Side-chain changes in a nanobody against a DUF2442 domain-containing protein

The target is a bacterial DUF2442 domain-containing protein: MVKITHLEVLEPFQLHLVFDDGVEKIIDGTQFIGEDSFTKPLADPLYFKQVQIYKNGRGIYWSNDYDICPDNLRYYIHAIETRSLQTTQVA

The starting binder is a nanobody, numbered sequentially along its chain: QVQLVESGGGLVQAGGSLRLSCAASGITFSKANMAWYRQDPGKQRALVARITTGGYTIYDDSVKGRFTISRDNAKNTVHLQMNSLKPEDTAVYYCNAFDPYSFQGYWGQGTQVTVSS

Computed backbone of the complex, before any changes:
Amino acid sequence: MVKITHLEVLEPFQLHLVFDDGVEKIIDGTQFIGEDSFTKPLADPLYFKQVQIYKNGRGIYWSNDYDICPDNLRYYIHAIETRSLQTTQVA
Amino acid sequence: QVQLVESGGGLVQAGGSLRLSCAASGITFSKANMAWYRQDPGKQRALVARITTGGYTIYDDSVKGRFTISRDNAKNTVHLQMNSLKPEDTAVYYCNAFDPYSFQGYWGQGTQVTVSS
Repeated sequence: MVKITHLEVLEPFQLHLVFDDGVEKIIDGTQFIGEDSFTKPLADPLYFKQVQIYKNGRGIYWSNDYDICPDNLRYYIHAIETRSLQTTQVA
Repeated sequence: QVQLVESGGGLVQAGGSLRLSCAASGITFSKANMAWYRQDPGKQRALVARITTGGYTIYDDSVKGRFTISRDNAKNTVHLQMNSLKPEDTAVYYCNAFDPYSFQGYWGQGTQVTVSS
């Protein structure tokens, strides 16, 4: 399981993520907005930006316990932008 | 078995209009966030517009005011009304469905839009 090492909210709903394998992704968080008690609050930018990384890097979560595991973020959820920082770091 | 079938693409003069449609089957459409992406040669698919299950919409800055995304949950369809088309809107347009609980995403096969000057 990949781990998340950095999380930042860009604009009201973009997630900038860095993973421990050196991959960097920007994900459009409006994908997660829904109609139930877990996903509807995500439509509020002030609530959305409260997202946190679990202490062990094994997911992101909001205060109502909606969470997303790192493998979904790294491998399955479509990104606005994906970069591998390792491919740009020539010794 | 999930299927997303795009239609409505084609050749149009600059300044013209097109309406893309995407018919979805094999998913719980009311739970899916729907989107249109487009792909320029040599680039990743880029978001054009998204409409969430609750009707919240997001547009790429390059299409704001010209394109309108809408959904019809009774017919399991999503539409993209494209007005004031420009040659730079030429691309393959893909329908996308995403379930925010299962994190399952699905893509259509794409429909070509070509805008001539």

All structures and binding effects here are computed estimates that only experiments could confirm.

The first trial sets arginine 50 to serine and proline 100 to tyrosine against the parent, the best binder so far: predicted binding is much weaker. The binder's Arg50, in the CDR2 loop, forms a salt bridge with target Asp28, hydrogen-bonds to Thr30 and lies against Gln31. Its Pro100, in CDR3, rests on target Phe32 and makes a backbone hydrogen bond to Tyr66. The variant has no reliable placement on the target, so explanations are inferences: serine lacks arginine's charge and reach, and tyrosine may crowd proline's site.

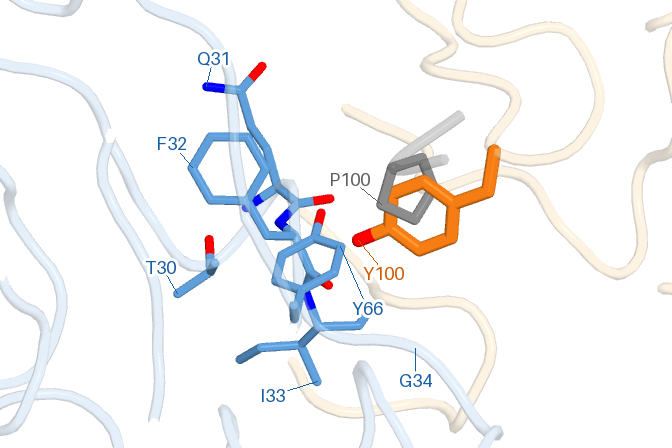
Proline 100 to tyrosine, overlaid on the parent's pose near target Phe32 and Tyr66, with the old side chain gray, the new one orange and target residues blue. Throughout, dashed lines are the polar contacts of just the one model drawn; the text goes by what most predictions agree on, which may be fewer bonds.

If proline 100 were changed to arginine and glycine 105 to alanine, binding would probably be compromised. The binder's Gly105, also in CDR3, has no steady contact, while a long, charged arginine seems a poor substitute for proline against target Phe32. The modelled complex is uncertain, and either change could be responsible.

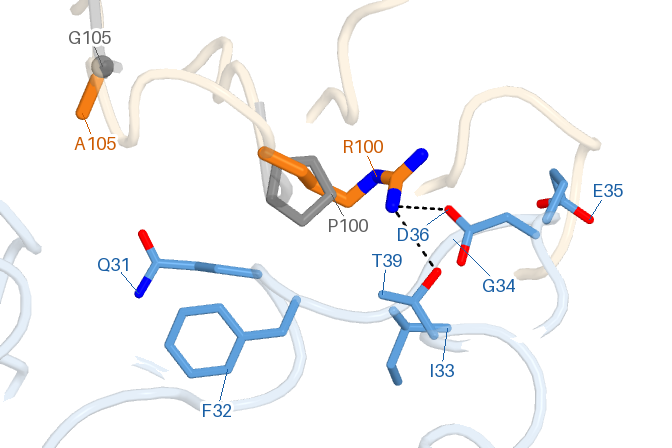
Proline 100 to arginine and glycine 105 to alanine, with target Phe32, Asp36 and Thr39.

Consider threonine 53 to aspartate with phenylalanine 98 to glutamine. The pair is predicted to hurt binding badly. The binder's Thr53, in CDR2, only grazes the target loop from Ile33 to Glu35, whereas its Phe98, in CDR3, packs against target Gln31, Phe32 and Ile77. No clear binding mode emerges. Glutamine may be too polar for that patch, and aspartate may repel target Glu35.

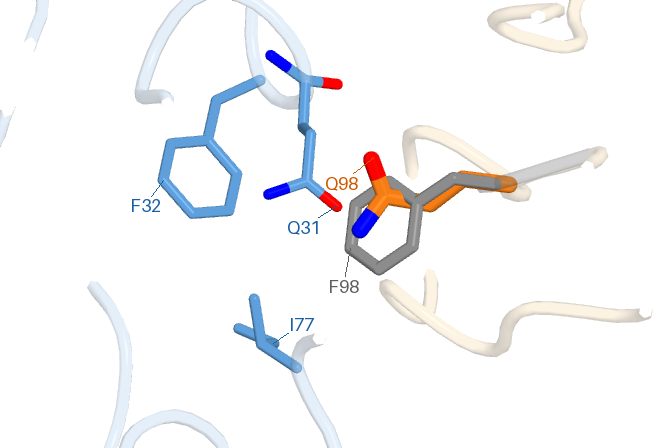
Phenylalanine 98 to glutamine, overlaid on the parent's pose beside target Gln31, Phe32 and Ile77.

Taken together, asparagine 33 to tyrosine, arginine 50 to tyrosine and proline 100 to aspartate appear to disfavor binding strongly in the model. The binder's Asn33, in CDR1, hydrogen-bonds to the backbone of target Gln31 and Ile33, a close fit that bulky tyrosine is unlikely to copy. The variant, which cannot be placed confidently, also gives up the charge facing target Asp28 and introduces one where proline meets target Phe32.

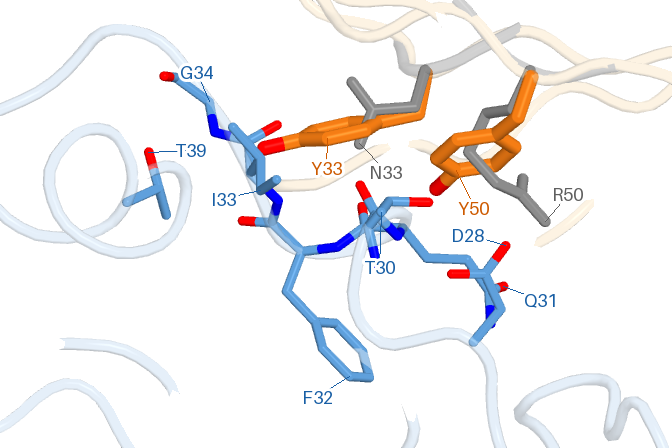
Arginine 50 to tyrosine and asparagine 33 to tyrosine, overlaid on the parent's pose near target Asp28, Gln31 and Ile33.

Phenylalanine 98 to isoleucine versus the parent: weaker predicted binding. The complex becomes uncertain even though isoleucine is also hydrophobic. This single change suggests that the surface formed by target Gln31, Phe32 and Ile77 needs the breadth or flatness of a ring.

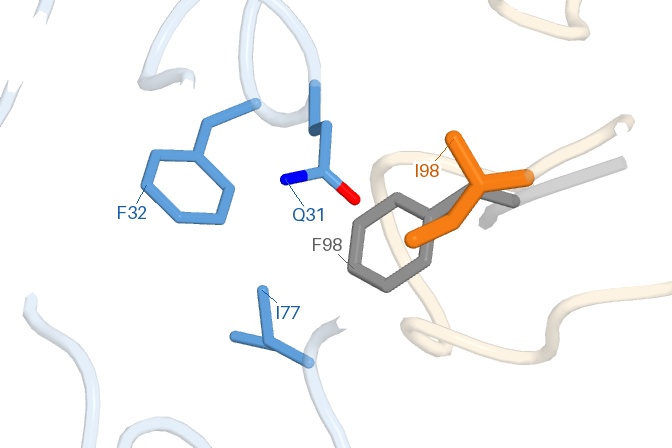
Phenylalanine 98 to isoleucine, with target Gln31, Phe32 and Ile77.

If phenylalanine 98 to isoleucine were combined with tyrosine 101 to valine, binding would probably be severely compromised. The binder's Tyr101, in CDR3, hydrogen-bonds to target Asp36 and Thr39 and packs against Tyr66. The pose is again unresolved. Because this fares worse than isoleucine alone, valine likely adds a cost, perhaps by being too short to cover that surface.

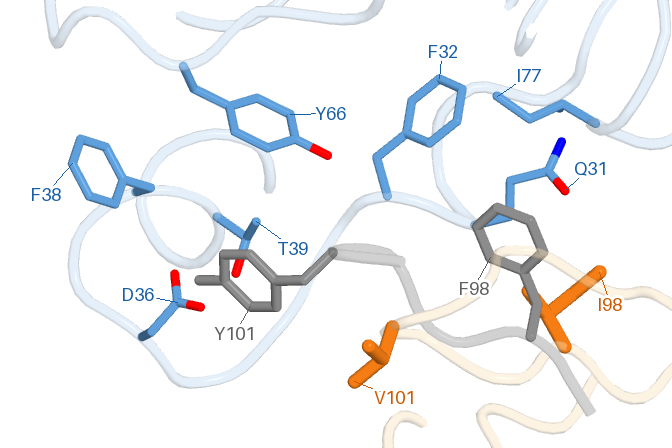
Tyrosine 101 to valine and phenylalanine 98 to isoleucine, with target Phe32, Asp36, Thr39 and Tyr66.

Now take arginine 50 to serine, threonine 52 to lysine and phenylalanine 98 to glycine. They are predicted to hurt binding. The variant lacks a dependable pose, having shed the charge at 50 and the ring at 98 and put a long lysine where the binder's Thr52, in CDR2, touches target Ile33. The contacts do not explain why such drastic changes cost less than some milder ones.

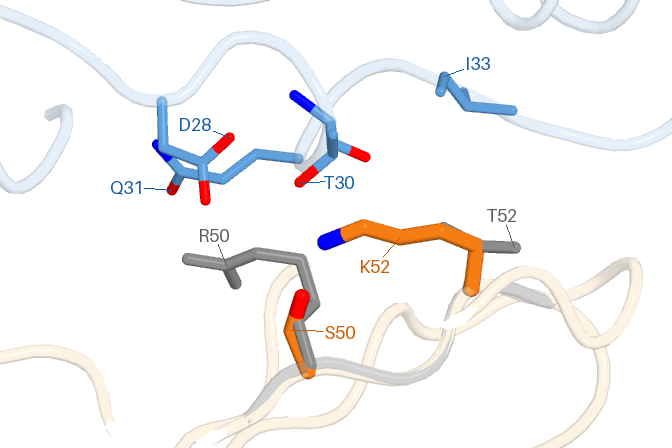
Threonine 52 to lysine and arginine 50 to serine, overlaid on the parent's pose near target Asp28, Thr30 and Ile33.

As a group, threonine 52 to leucine, glycine 54 to valine and phenylalanine 103 to aspartate appear to disfavor modelled binding heavily. The binder's Phe103, in CDR3, lies against target Phe32, Tyr66, Ile68, Asn72 and Ile77, largely nonpolar surroundings where a charge would be costly to bury. Valine may also distort CDR2 where Gly54 makes a backbone hydrogen bond to target Glu35. Without a trustworthy pose, the causes remain tentative.

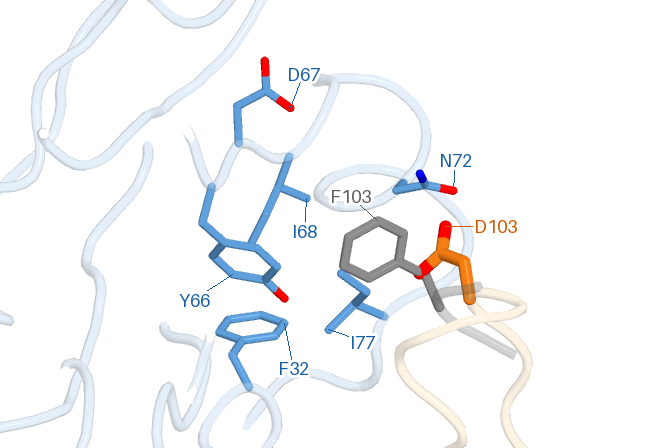
Phenylalanine 103 to aspartate, overlaid on the parent's pose among target Phe32, Tyr66, Ile68, Asn72 and Ile77.

Threonine 53 to lysine against the parent: probably weaker, though the prediction leaves some doubt. Lysine might be expected to pair with target Glu35, but no convincing complex is obtained. Threonine's light contact there does not account for the result.

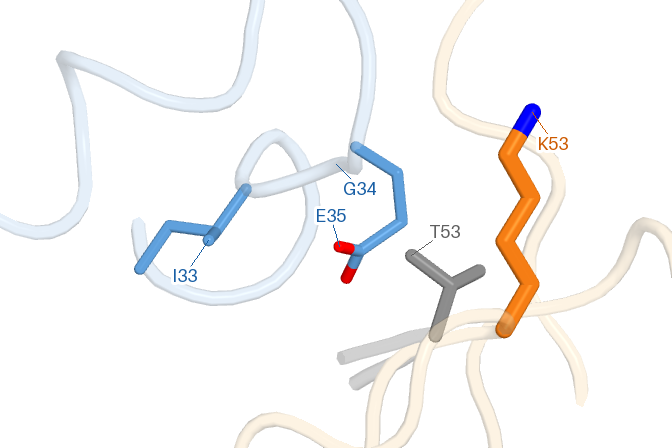
Threonine 53 to lysine, with target Ile33, Gly34 and Glu35.

If proline 100 became alanine, tyrosine 101 isoleucine and phenylalanine 103 leucine, binding would probably be improved. The binder's Ala100 keeps proline's contact with target Phe32 and backbone hydrogen bond to Tyr66. Its Ile101 gives up tyrosine's hydrogen bonds and packs on target Asp36 and Phe38. Its Leu103 still meets target Phe32, Ile68 and Asn72, but no longer Tyr66 or Ile77. Smaller nonpolar side chains may seat the loop more comfortably, though the contacts do not single out a cause. This variant becomes the parent.

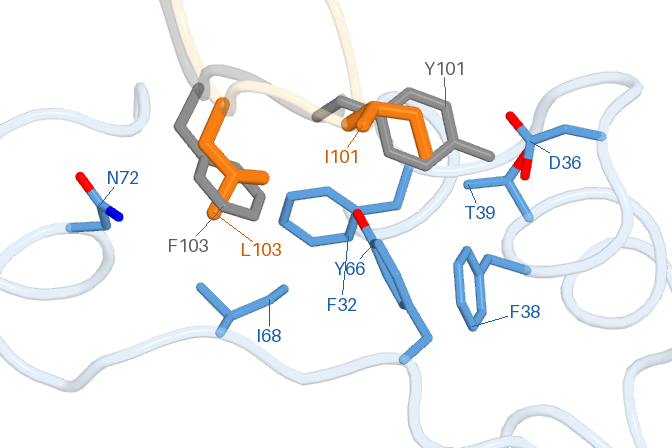
Phenylalanine 103 to leucine and tyrosine 101 to isoleucine, with target Phe32, Asp36, Phe38 and Ile68.

Consider alanine 100 back to proline, with isoleucine 101 to arginine. The pair is predicted to help binding. The binder's Pro100 keeps alanine's contacts and adds target Thr39. Its Arg101 retains the packing on target Asp36 and Phe38, reaches Thr39 and forms a salt bridge with Asp36. Arginine plausibly suits this loop because its long stem can pack while its tip pairs with the acid, and proline may stiffen CDR3. The credit cannot be divided, and both changes are carried forward.

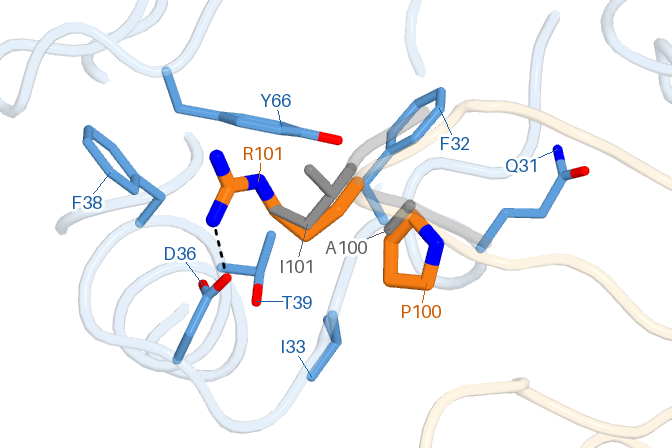
Alanine 100 to proline and isoleucine 101 to arginine, with target Phe32, Asp36, Phe38 and Thr39.

Taken together, arginine 50 to lysine, threonine 52 to aspartate and tyrosine 56 to leucine appear to disfavor binding sharply, and the predicted pose becomes unreliable. Lysine keeps the charge but may not engage target Asp28 and Thr30 at once, as arginine's branched tip can. Aspartate is an unlikely partner for target Ile33. The binder's Tyr56, in CDR2, only brushes target Phe13 in this parent.

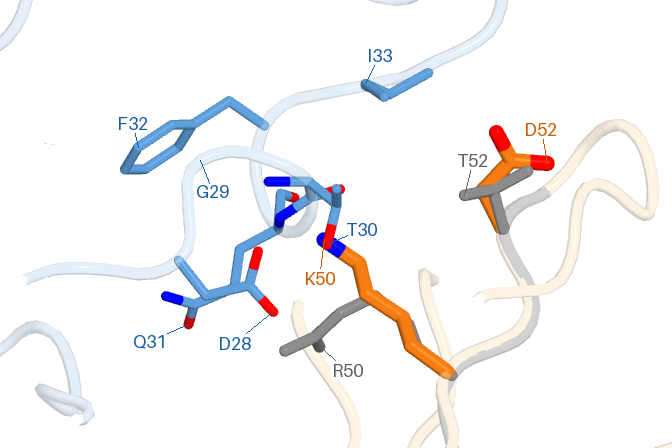
Arginine 50 to lysine and threonine 52 to aspartate, overlaid on the parent's pose near target Asp28, Thr30 and Ile33.

Phenylalanine 98 to glutamine, now alone, versus the parent: much weaker predicted binding. This change is enough to unsettle the modelled complex. As with isoleucine, the likely problem is losing the ring against target Gln31, Phe32 and Ile77, here compounded by polarity.

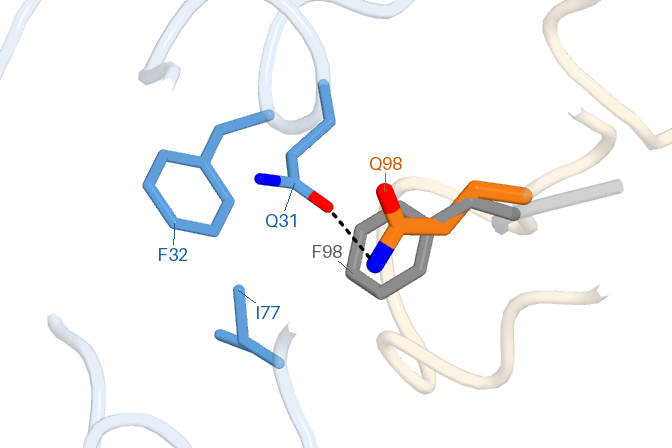
Phenylalanine 98 to glutamine, with target Gln31, Phe32 and Ile77.

If threonine 53 to histidine accompanied phenylalanine 98 to glutamine, binding would probably be badly compromised. No secure pose shows what histidine does near target Gly34 and Glu35. Glutamine alone already causes a large predicted loss, so little can be concluded about histidine.

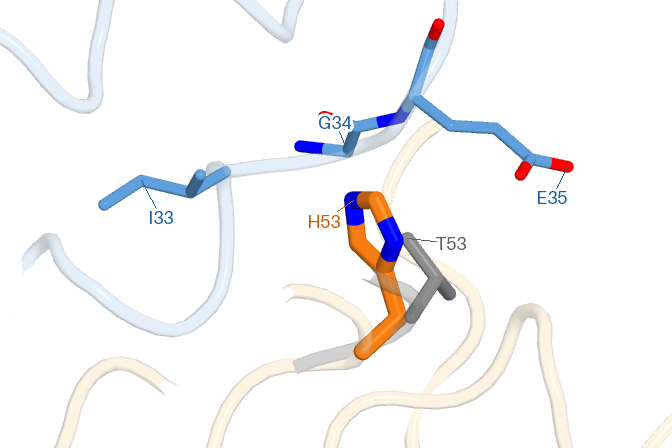
Threonine 53 to histidine, with target Ile33, Gly34 and Glu35.

Now take arginine 50 to histidine, threonine 52 to valine and leucine 103 to glutamine. They are predicted to hurt binding greatly, leaving the binder's position unclear. Valine resembles threonine in shape, but histidine is short and mostly uncharged, a poor partner for target Asp28. Glutamine brings a polar group to where leucine covers target Phe32 and Ile68.

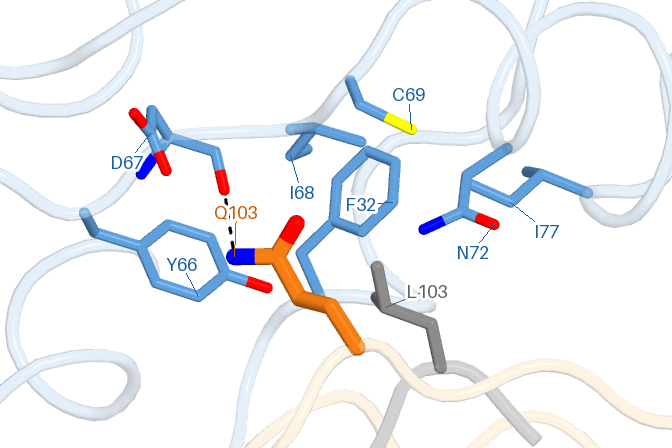
Leucine 103 to glutamine, with target Phe32, Ile68 and Asn72.

In combination, tyrosine 56 to phenylalanine, phenylalanine 98 to aspartate and proline 100 to isoleucine appear to disfavor modelled binding strongly. The structure is uncertain, but the change at 56 only removes a peripheral hydroxyl. Likelier causes are a charge facing target Phe32 and Ile77, and a branched side chain where proline fits against target Phe32 and Thr39.

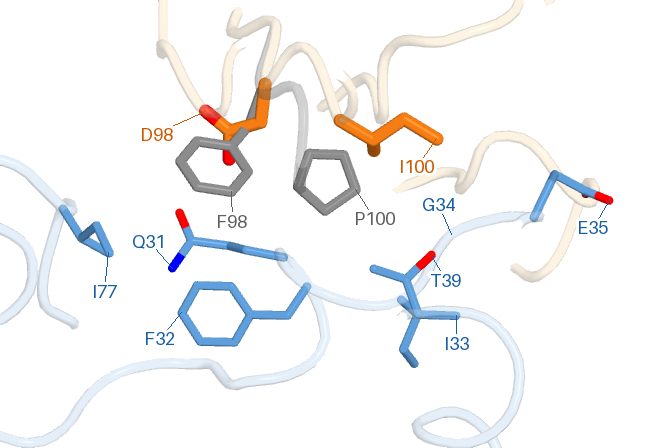
Proline 100 to isoleucine and phenylalanine 98 to aspartate, overlaid on the parent's pose near target Phe32, Thr39 and Ile77.

Isoleucine 58 to leucine with proline 100 to arginine, against the parent: much weaker predicted binding. The binder's Ile58, in CDR2, packs on target Thr30, and leucine is a modest reshaping. No firm pose is found. Arginine at 100 has now accompanied a loss with different partner changes, which suggests limited room beside target Phe32.

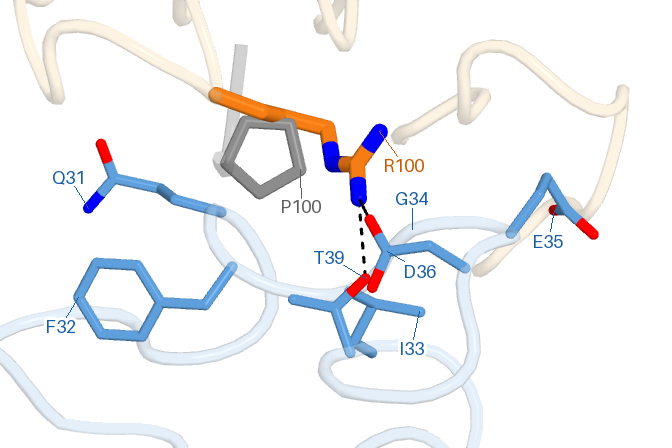
Proline 100 to arginine, with target Phe32, Asp36 and Thr39.

If threonine 53 were changed to asparagine, binding would probably be greatly improved. Where threonine only skims the target loop, the binder's Asn53 packs on target Gly34 and hydrogen-bonds to the backbone of Glu35. The binder's Gly54 loses its own backbone bond to Glu35, so the gain may reflect a better-placed bond and closer packing. A short, neutral amide suits exposed backbone, which may be what lysine could not offer. The change is carried forward.

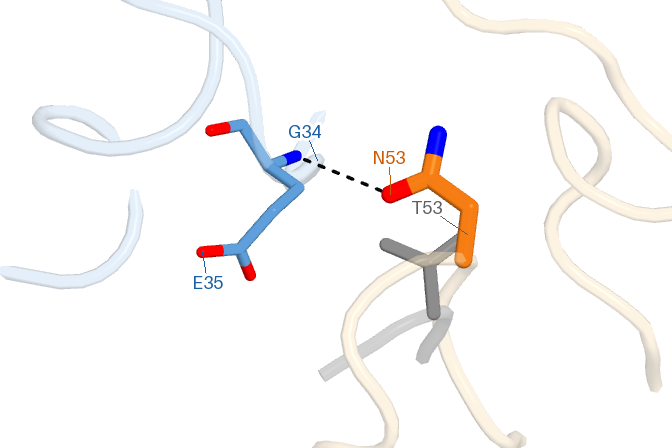
Threonine 53 to asparagine, with target Gly34 and Glu35.

Consider arginine 101 to lysine. It is predicted to hurt binding substantially. The binder's Lys101 still touches target Asp36 but loses the salt bridge and the packing on Phe38, and the binder's Asn53 slips off target Gly34. Positive charge alone seems insufficient; arginine's flat, branched end probably lets it serve both the acid and the ring. The parent keeps arginine.

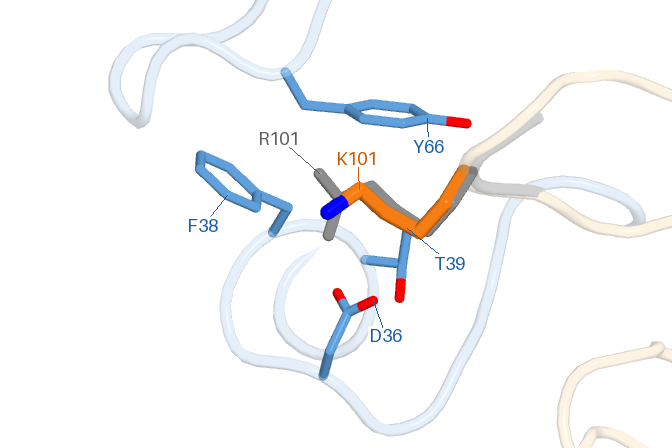
Arginine 101 to lysine, with target Asp36, Phe38, Thr39 and Tyr66.

The best design carries threonine 53 to asparagine, tyrosine 101 to arginine and phenylalanine 103 to leucine. It has a confidently modelled interface and is predicted to bind far better than the start: QVQLVESGGGLVQAGGSLRLSCAASGITFSKANMAWYRQDPGKQRALVARITNGGYTIYDDSVKGRFTISRDNAKNTVHLQMNSLKPEDTAVYYCNAFDPRSLQGYWGQGTQVTVSS

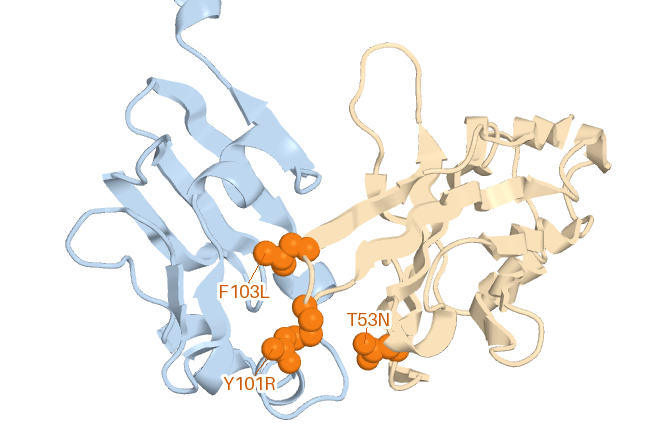
The whole final complex, with the target pale blue, the binder pale orange and side chains that differ from the start as orange spheres.

For this target, the predictions favor a binder that surrounds target Phe32 with nonpolar side chains: an aromatic ring at binder position 98, a compact residue at 100 (proline, with alanine tolerated) and a hydrophobic one such as leucine at 103. Around that core they favor arginine at 101 for target Asp36 and Phe38, and asparagine at 53 for the backbone at target Gly34 and Glu35. The single changes at 53, 98 and 101 give the clearest evidence.

The predictions also favor keeping the binder's Arg50 opposite target Asp28, Asn33 against the target backbone, Thr52 on target Ile33 and Ile58 on target Thr30, though these are only changed in groups. The binder's framework residues Tyr37, Arg45 and Trp107 hold target His78 and are untested. They disfavor losing the ring at 98 and substituting lysine at 101, and, less certainly, large or charged residues at 100, polar ones at 103 and charged ones at 53.